Edits to a nanobody against the RNA-binding protein KhpA

The target is the RNA-binding protein KhpA from Actinomycetota, possibly a single domain of it.

Target sequence: MSDLAPRAHAVLAHLCTSIVDHPDEVSIETVVDGDKAVRFDVSVHNEDMGRVIGRRGRVASAIRTVVNAAGSTEGVSCKVEFID

Starting nanobody sequence: DVQLVESGGGLVNPGGSLRLSCAASGRTFSDYYMGWFRQAPGKEREFVVAILLTGTTLDAVSLEGRFTISRDNAKNTVYLQINSLRPEDTAVYYCASIRIRYGANGRYTVKPDYWGQGTLVTVSS

Residues are numbered sequentially along each chain. Every structure here is computed, and every effect on binding is a judgement drawn from how a structure prediction model rated the modelled interface; nothing was measured.

Q: The first variant joins two edits, D31P in CDR1 and L52F in CDR2. What do a rigid proline and a larger aromatic ring do here?

A: Predicted binding is strongly reduced, and the parent stays. In the parent, the binder's Asp31 only grazes target Val32, while its Leu52 packs against target Asp3. The model cannot place the variant with confidence, so no new contacts can be read. Proline may disturb the CDR1 loop, but the two edits are not separated.

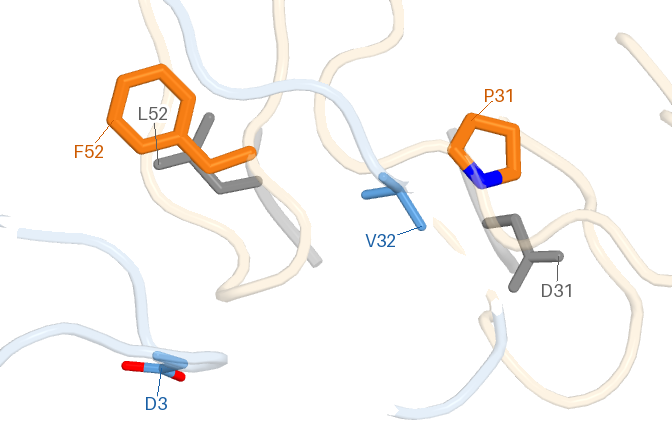
D31P/L52F in close-up, with the old side chains gray, the new ones orange, and target residues Asp3 and Val32 blue. Here and below, any dashes link polar atoms that lie close in one sampled model; the discussion ignores those that don't recur across predictions.

Q: The next variant changes two CDR2 threonines, T54S/T56I. One edit keeps a hydroxyl and the other gives it up. Does binding hold?

A: The pair is predicted to be highly deleterious, and the parent stays. Thr54 of the binder hydrogen-bonds to target Asp3 through both backbone and side chain, while Thr56 is only marginally in contact with Asp3. The variant has no reliable modelled pose. Serine could in principle keep the polar contact, so the parent's contacts do not explain so large a loss.

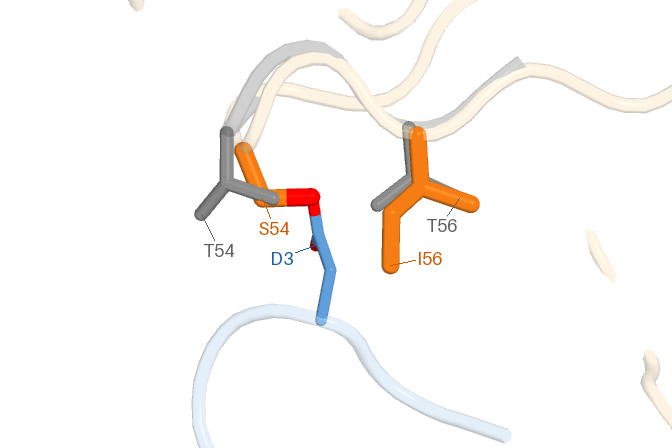
T54S/T56I laid onto the earlier design's pose, with target residue Asp3.

Q: In CDR3, G103F puts a large aromatic side chain where there was none. Is there room for it?

A: Predicted binding is improved, and G103F is carried forward into a new parent. Gly103 had slight contact with target Val26 and Ser27; Phe103 packs on Ser27. Neighbouring Ala104 gains a backbone-to-backbone hydrogen bond with target Val26 but loses its packing on Asp24, and binder Lys111 loses a salt bridge with target Glu29. The added aromatic surface probably outweighs those losses.

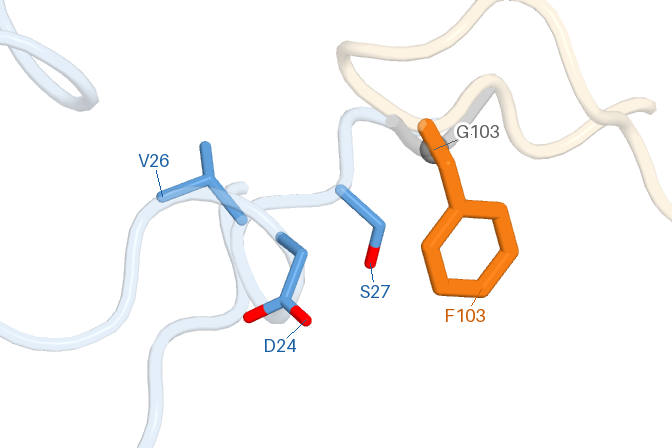
G103F in close-up, with target residues Asp24, Val26 and Ser27.

Q: D31S/R101G removes a negative charge from CDR1 and a long positive side chain from CDR3. What follows?

A: Predicted affinity decreases sharply, so the parent stays. Binder Arg101 had hydrogen-bonded to the side chain of target Ser27 and to the backbones of Ser27 and Asp41, and formed a salt bridge with Glu29. Asp31 had packed on Val32. No trustworthy pose emerges for the variant. Glycine can supply none of Arg101's side-chain contacts, a likely cause, though D31S may contribute.

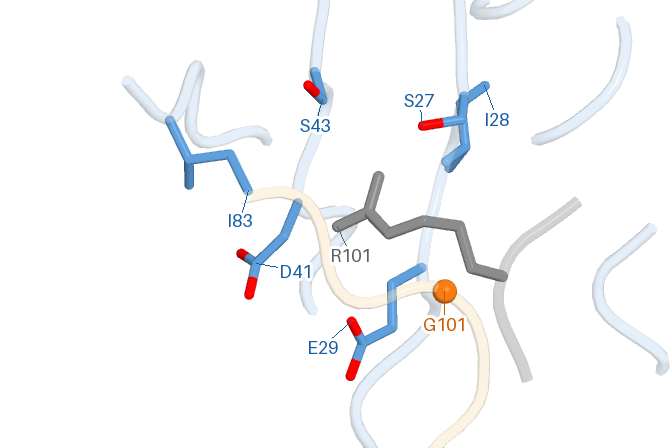
R101G laid onto the earlier design's pose, with target residues Ser27, Ile28, Glu29, Asp41, Ser43 and Ile83.

Q: Y102E, also in CDR3, trades an aromatic ring for a shorter, negatively charged side chain. Does the ring matter?

A: The edit is predicted to be neutral, and the parent stays. Both residues pack on target Met1 and share a backbone-to-backbone hydrogen bond with target Ile28; Glu102 adds a hydrogen bond to Met1's backbone. Elsewhere, binder Tyr33 swaps its bond to Asp3 for one to Met1's backbone, Leu52 packs on Met1, and Thr56 bonds to Asp3. The ring seems dispensable, perhaps because the main contacts survive without it.

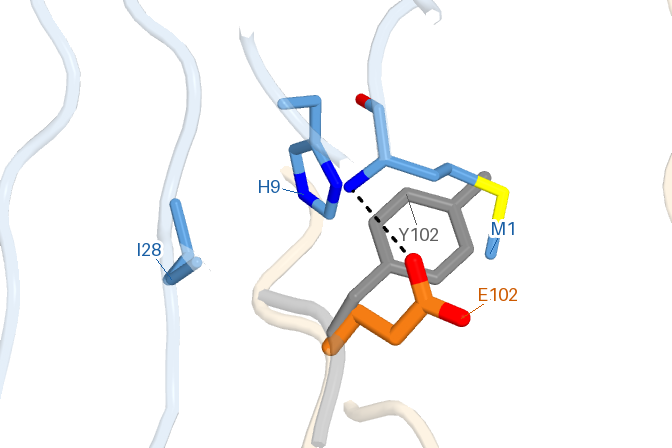
Y102E in close-up, with target residues Met1, His9 and Ile28.

Q: L53P places a proline in the middle of CDR2. Can the loop accept it?

A: Predicted binding is reduced, and the parent stays. Leu53 had made a backbone hydrogen bond to target Asp3 and packed on Leu4. Pro53 keeps only slight contact with Asp3, and binder Tyr33 also loses its hydrogen bond there. Proline's restricted backbone is a plausible reason.

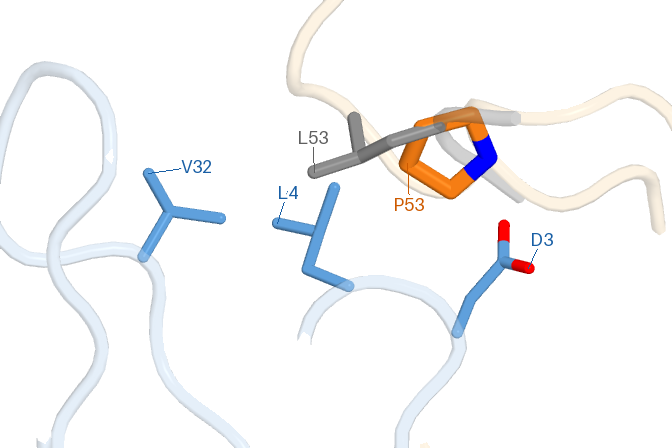
L53P in close-up, with target residues Asp3, Leu4 and Val32.

Q: L52I/R99Y reshapes a greasy side chain in CDR2 and replaces a positive charge in CDR3 with an aromatic ring. How does the pair fare?

A: It is computed to be highly unfavorable, so the parent stays. Ile52 still packs on target Asp3, as Leu52 did. Arg99 had packed on and formed a salt bridge with target Glu29; Tyr99 packs on Glu29 and Val31 without the charge pairing. Meanwhile, binder Lys111 gains a salt bridge with Glu29, and Arg101 packs on Ile28. These contacts do not account for the size of the drop.

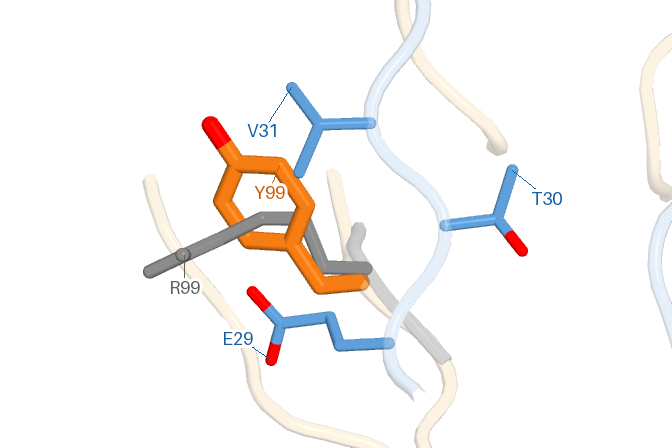
R99Y in close-up, with target residues Glu29, Thr30 and Val31.

Q: T54R tests a long, positive side chain in CDR2, near target Asp3. Does the added charge pay off?

A: Predicted affinity is about the same, and the parent stays. Arg54 keeps the backbone hydrogen bond to Asp3 and adds packing on Leu4, but the threonine's side-chain hydrogen bond disappears. Binder Gly55 and Thr56 gain backbone hydrogen bonds to Asp3, Leu53 packs on Val32, and Tyr33 loses its bond to Asp3. Gains and losses may simply offset.

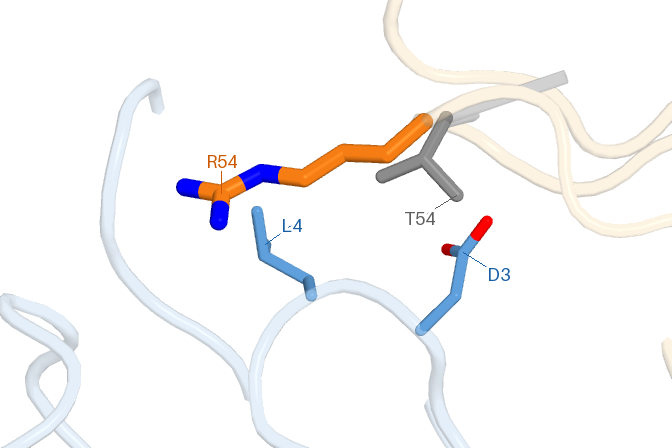
T54R in close-up, with target residues Asp3 and Leu4.

Q: R101Y/Y102I changes two neighbours in CDR3, one to an aromatic residue and one to a greasy one. Can tyrosine stand in for arginine?

A: This variant is predicted to be severely deleterious, and the parent stays. The model gives no dependable pose. At risk are Arg101's salt bridge with target Glu29 and its hydrogen bonds to Ser27 and Asp41, along with Tyr102's packing on Met1. Tyrosine lacks arginine's positive charge, which may be the larger problem, but the pair leaves that unproven.

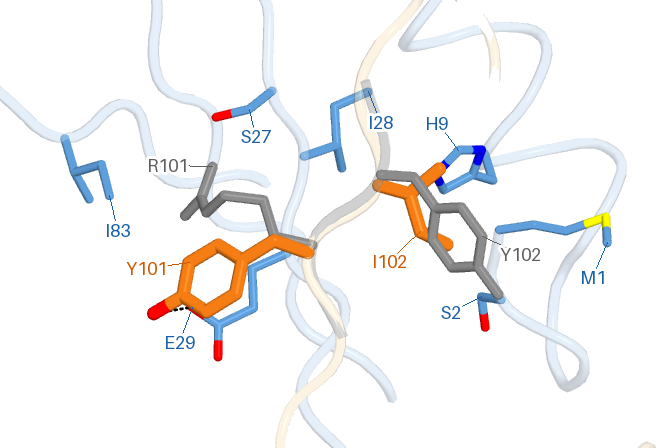
R101Y/Y102I in close-up, with target residues Met1, Ser2, His9, Ser27, Ile28, Glu29 and Ile83.

Q: R101D changes that CDR3 arginine alone, reversing its charge. What does the single edit show?

A: Predicted binding is again greatly reduced, and the parent stays. This time the loss belongs to position 101 itself. Arg101 pairs with the negative charge of target Glu29, whereas Asp101 would bring a second negative charge close to it. Repulsion is a likely contributor, and once more the pose is too uncertain to read.

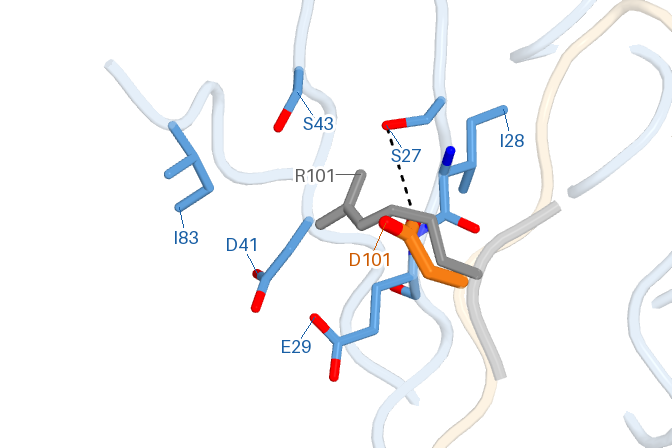
R101D in close-up, with target residues Ser27, Ile28, Glu29, Asp41, Ser43 and Ile83.

Q: T56Y/Y102L enlarges a CDR2 side chain and swaps a CDR3 ring for a greasy chain. Is either change tolerated?

A: Together they are computed to be strongly unfavorable, and the parent stays. Leu102 retains both the packing on target Met1 and the backbone bond with Ile28. Tyr56 finds no steady contact, where Thr56 had only brushed Asp3, and binder Tyr33 loses its bond to Asp3. The bulk of Tyr56 is a suspect, but the contacts do not settle the matter.

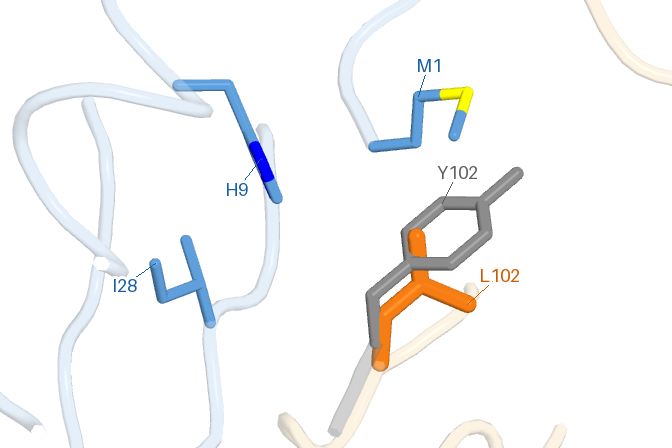
Y102L in close-up, with target residues Met1, His9 and Ile28.

Q: D31R/L53V reverses a charge in CDR1 and trims a greasy side chain in CDR2. Do these changes suit the target?

A: Predicted affinity increases, and both edits are carried forward into a new parent. Asp31 had packed on target Val32; Arg31 packs on Val32, Asp33 and Gly34 and hydrogen-bonds to Asp33's backbone. Val53 keeps Leu53's backbone bond to Asp3 and packing on Leu4, and adds Val32. Binder Thr54 also packs on Leu4, while Tyr33 loses its bond to Asp3. Replacing a negative charge beside acidic Asp33 probably helps, though the edits' shares are unknown.

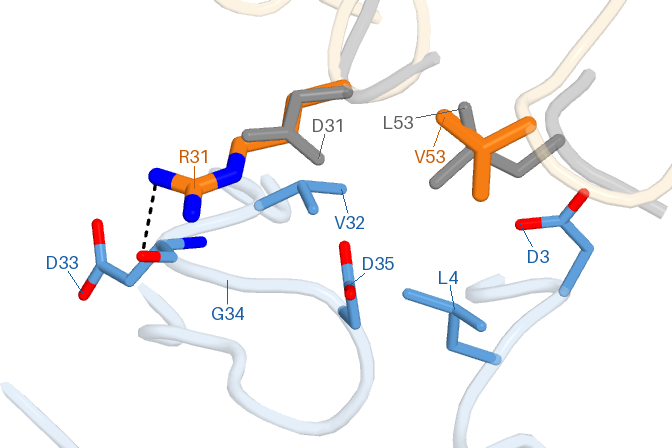
D31R/L53V in close-up, with target residues Asp3, Leu4, Val32, Asp33, Gly34 and Asp35.

Q: T54R/Y102E combines two edits already seen singly, now on the newer parent. Do they still behave as before?

A: Predicted binding is improved, and both edits are carried forward into a new parent. Arg54 keeps its backbone bond to target Asp3 and its packing on Asp3 and Leu4, but loses threonine's side-chain bond and sits near the like charge of Lys36. Glu102 keeps Tyr102's contacts with Met1 and Ile28. Binder Tyr33 now bonds to Met1's backbone, and Leu52 packs on Met1 and Ser2. Similar Met1 contacts came with Y102E alone without a gain, so the contacts do not fully explain this one.

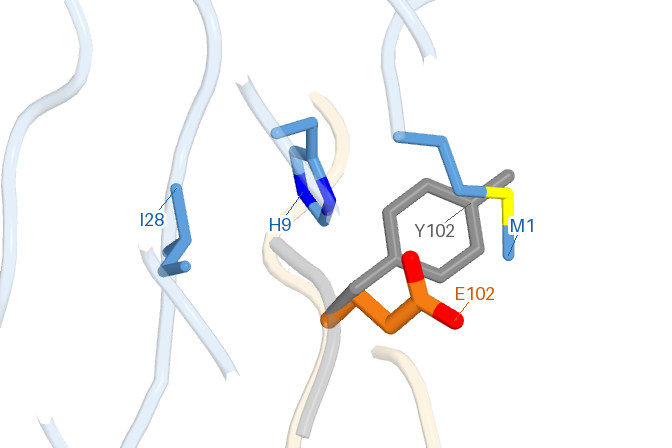
Y102E in close-up, with target residues Met1, His9 and Ile28.

Q: R31N/E102Y removes the CDR1 positive charge and restores the CDR3 ring. Is anything lost?

A: Predicted binding is essentially unchanged, and the parent stays. Asn31 still packs on target Val32 and bonds to Gly34's backbone instead of Asp33's. Tyr102 keeps Glu102's contacts, while binder Leu52 loses Ser2, and Leu58 and Ile100 lose Met1. Asn31 also avoids a negative charge near Asp33, which may be why it is tolerated.

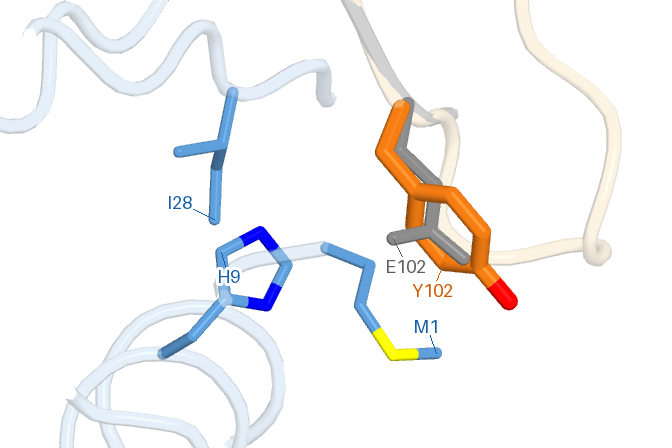
E102Y in close-up, with target residues Met1, His9 and Ile28.

Q: R54I/R99M replaces two positive side chains, one in CDR2 and one in CDR3, with greasy ones. Are the charges needed?

A: The pair is predicted to be neutral, and the parent stays. Ile54 keeps the backbone bond to target Asp3 and sheds the like charge near Lys36, but loses Leu4. Met99 still packs on Glu29 without the salt bridge. Arg101's salt bridge with Glu29 and Ile100's packing on Met1 also go, while binder Arg31 gains a salt bridge with Asp35. These changes may balance out.

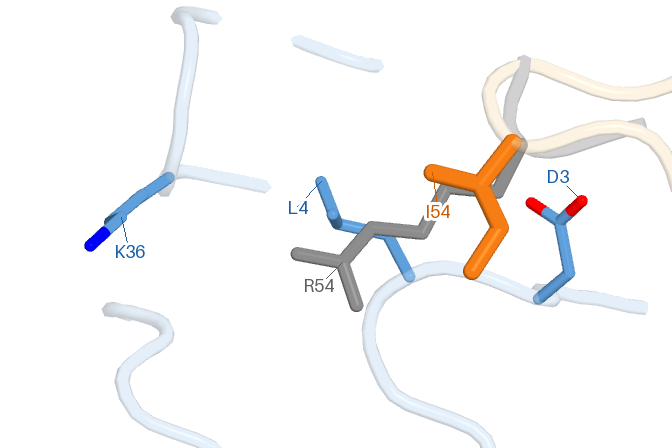
R54I in close-up, with target residues Asp3, Leu4 and Lys36.

Q: L58A cuts back a greasy side chain at the edge of CDR2. How much was it contributing?

A: Very little, it seems: predicted affinity is about the same, and the parent stays. Leu58 had packed on target Met1, which Ala58 scarcely reaches. Binder Glu102 gains a hydrogen bond to Met1's backbone, which may compensate for the smaller side chain.

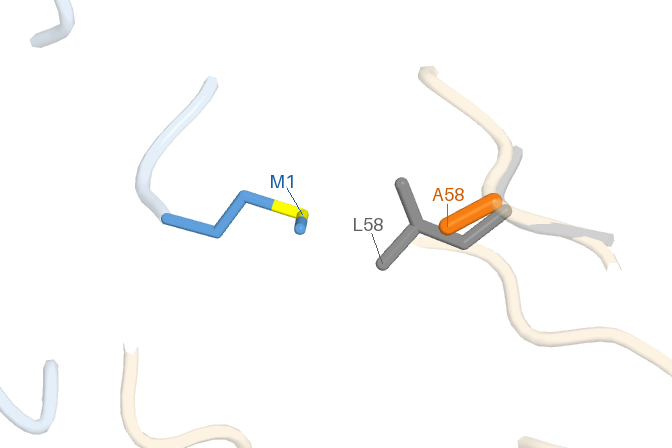
L58A in close-up, with target residue Met1.

The overall best is therefore the parent formed by T54R/Y102E, which carries D31R, L53V, T54R, Y102E and G103F. Its predicted binding is far better than the starting design's, with a confidently modelled interface.

Final nanobody sequence: DVQLVESGGGLVNPGGSLRLSCAASGRTFSRYYMGWFRQAPGKEREFVVAILVRGTTLDAVSLEGRFTISRDNAKNTVYLQINSLRPEDTAVYYCASIRIREFANGRYTVKPDYWGQGTLVTVSS

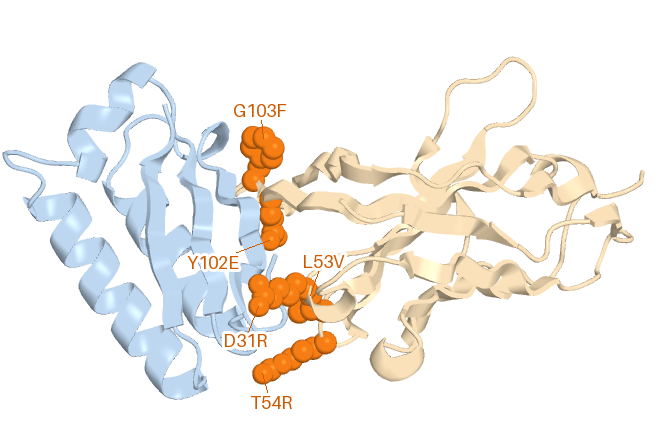
The whole final complex, with the target pale blue, the binder pale orange, and the side chains that differ from the start shown as orange spheres.

What does this target want from a binder? The predictions most clearly favor a long, positive arginine at 101, facing target Glu29 and Ser27. Aspartate fails there on its own, and glycine and tyrosine fail in combinations. At 103, a large aromatic side chain against Ser27 is favored over none.

CDR2 should keep its backbone hydrogen bonds to Asp3. At 53, a compact greasy residue such as valine fits well, while proline is best avoided. Position 54 accepts threonine or arginine, and isoleucine in a neutral pair. Changes at 52 and 56 appeared only in poor pairs, so keeping leucine and threonine is the cautious choice.

At 31, arginine came with a gain and asparagine with no change, each alongside another edit; proline and serine appeared only in failed pairs. Position 102 takes tyrosine or glutamate, while leucine and isoleucine remain unresolved. Arginine at 99 can pair with Glu29, yet methionine was tolerated in a pair, so that charge looks helpful rather than essential. Position 58 can shrink to alanine at little predicted cost.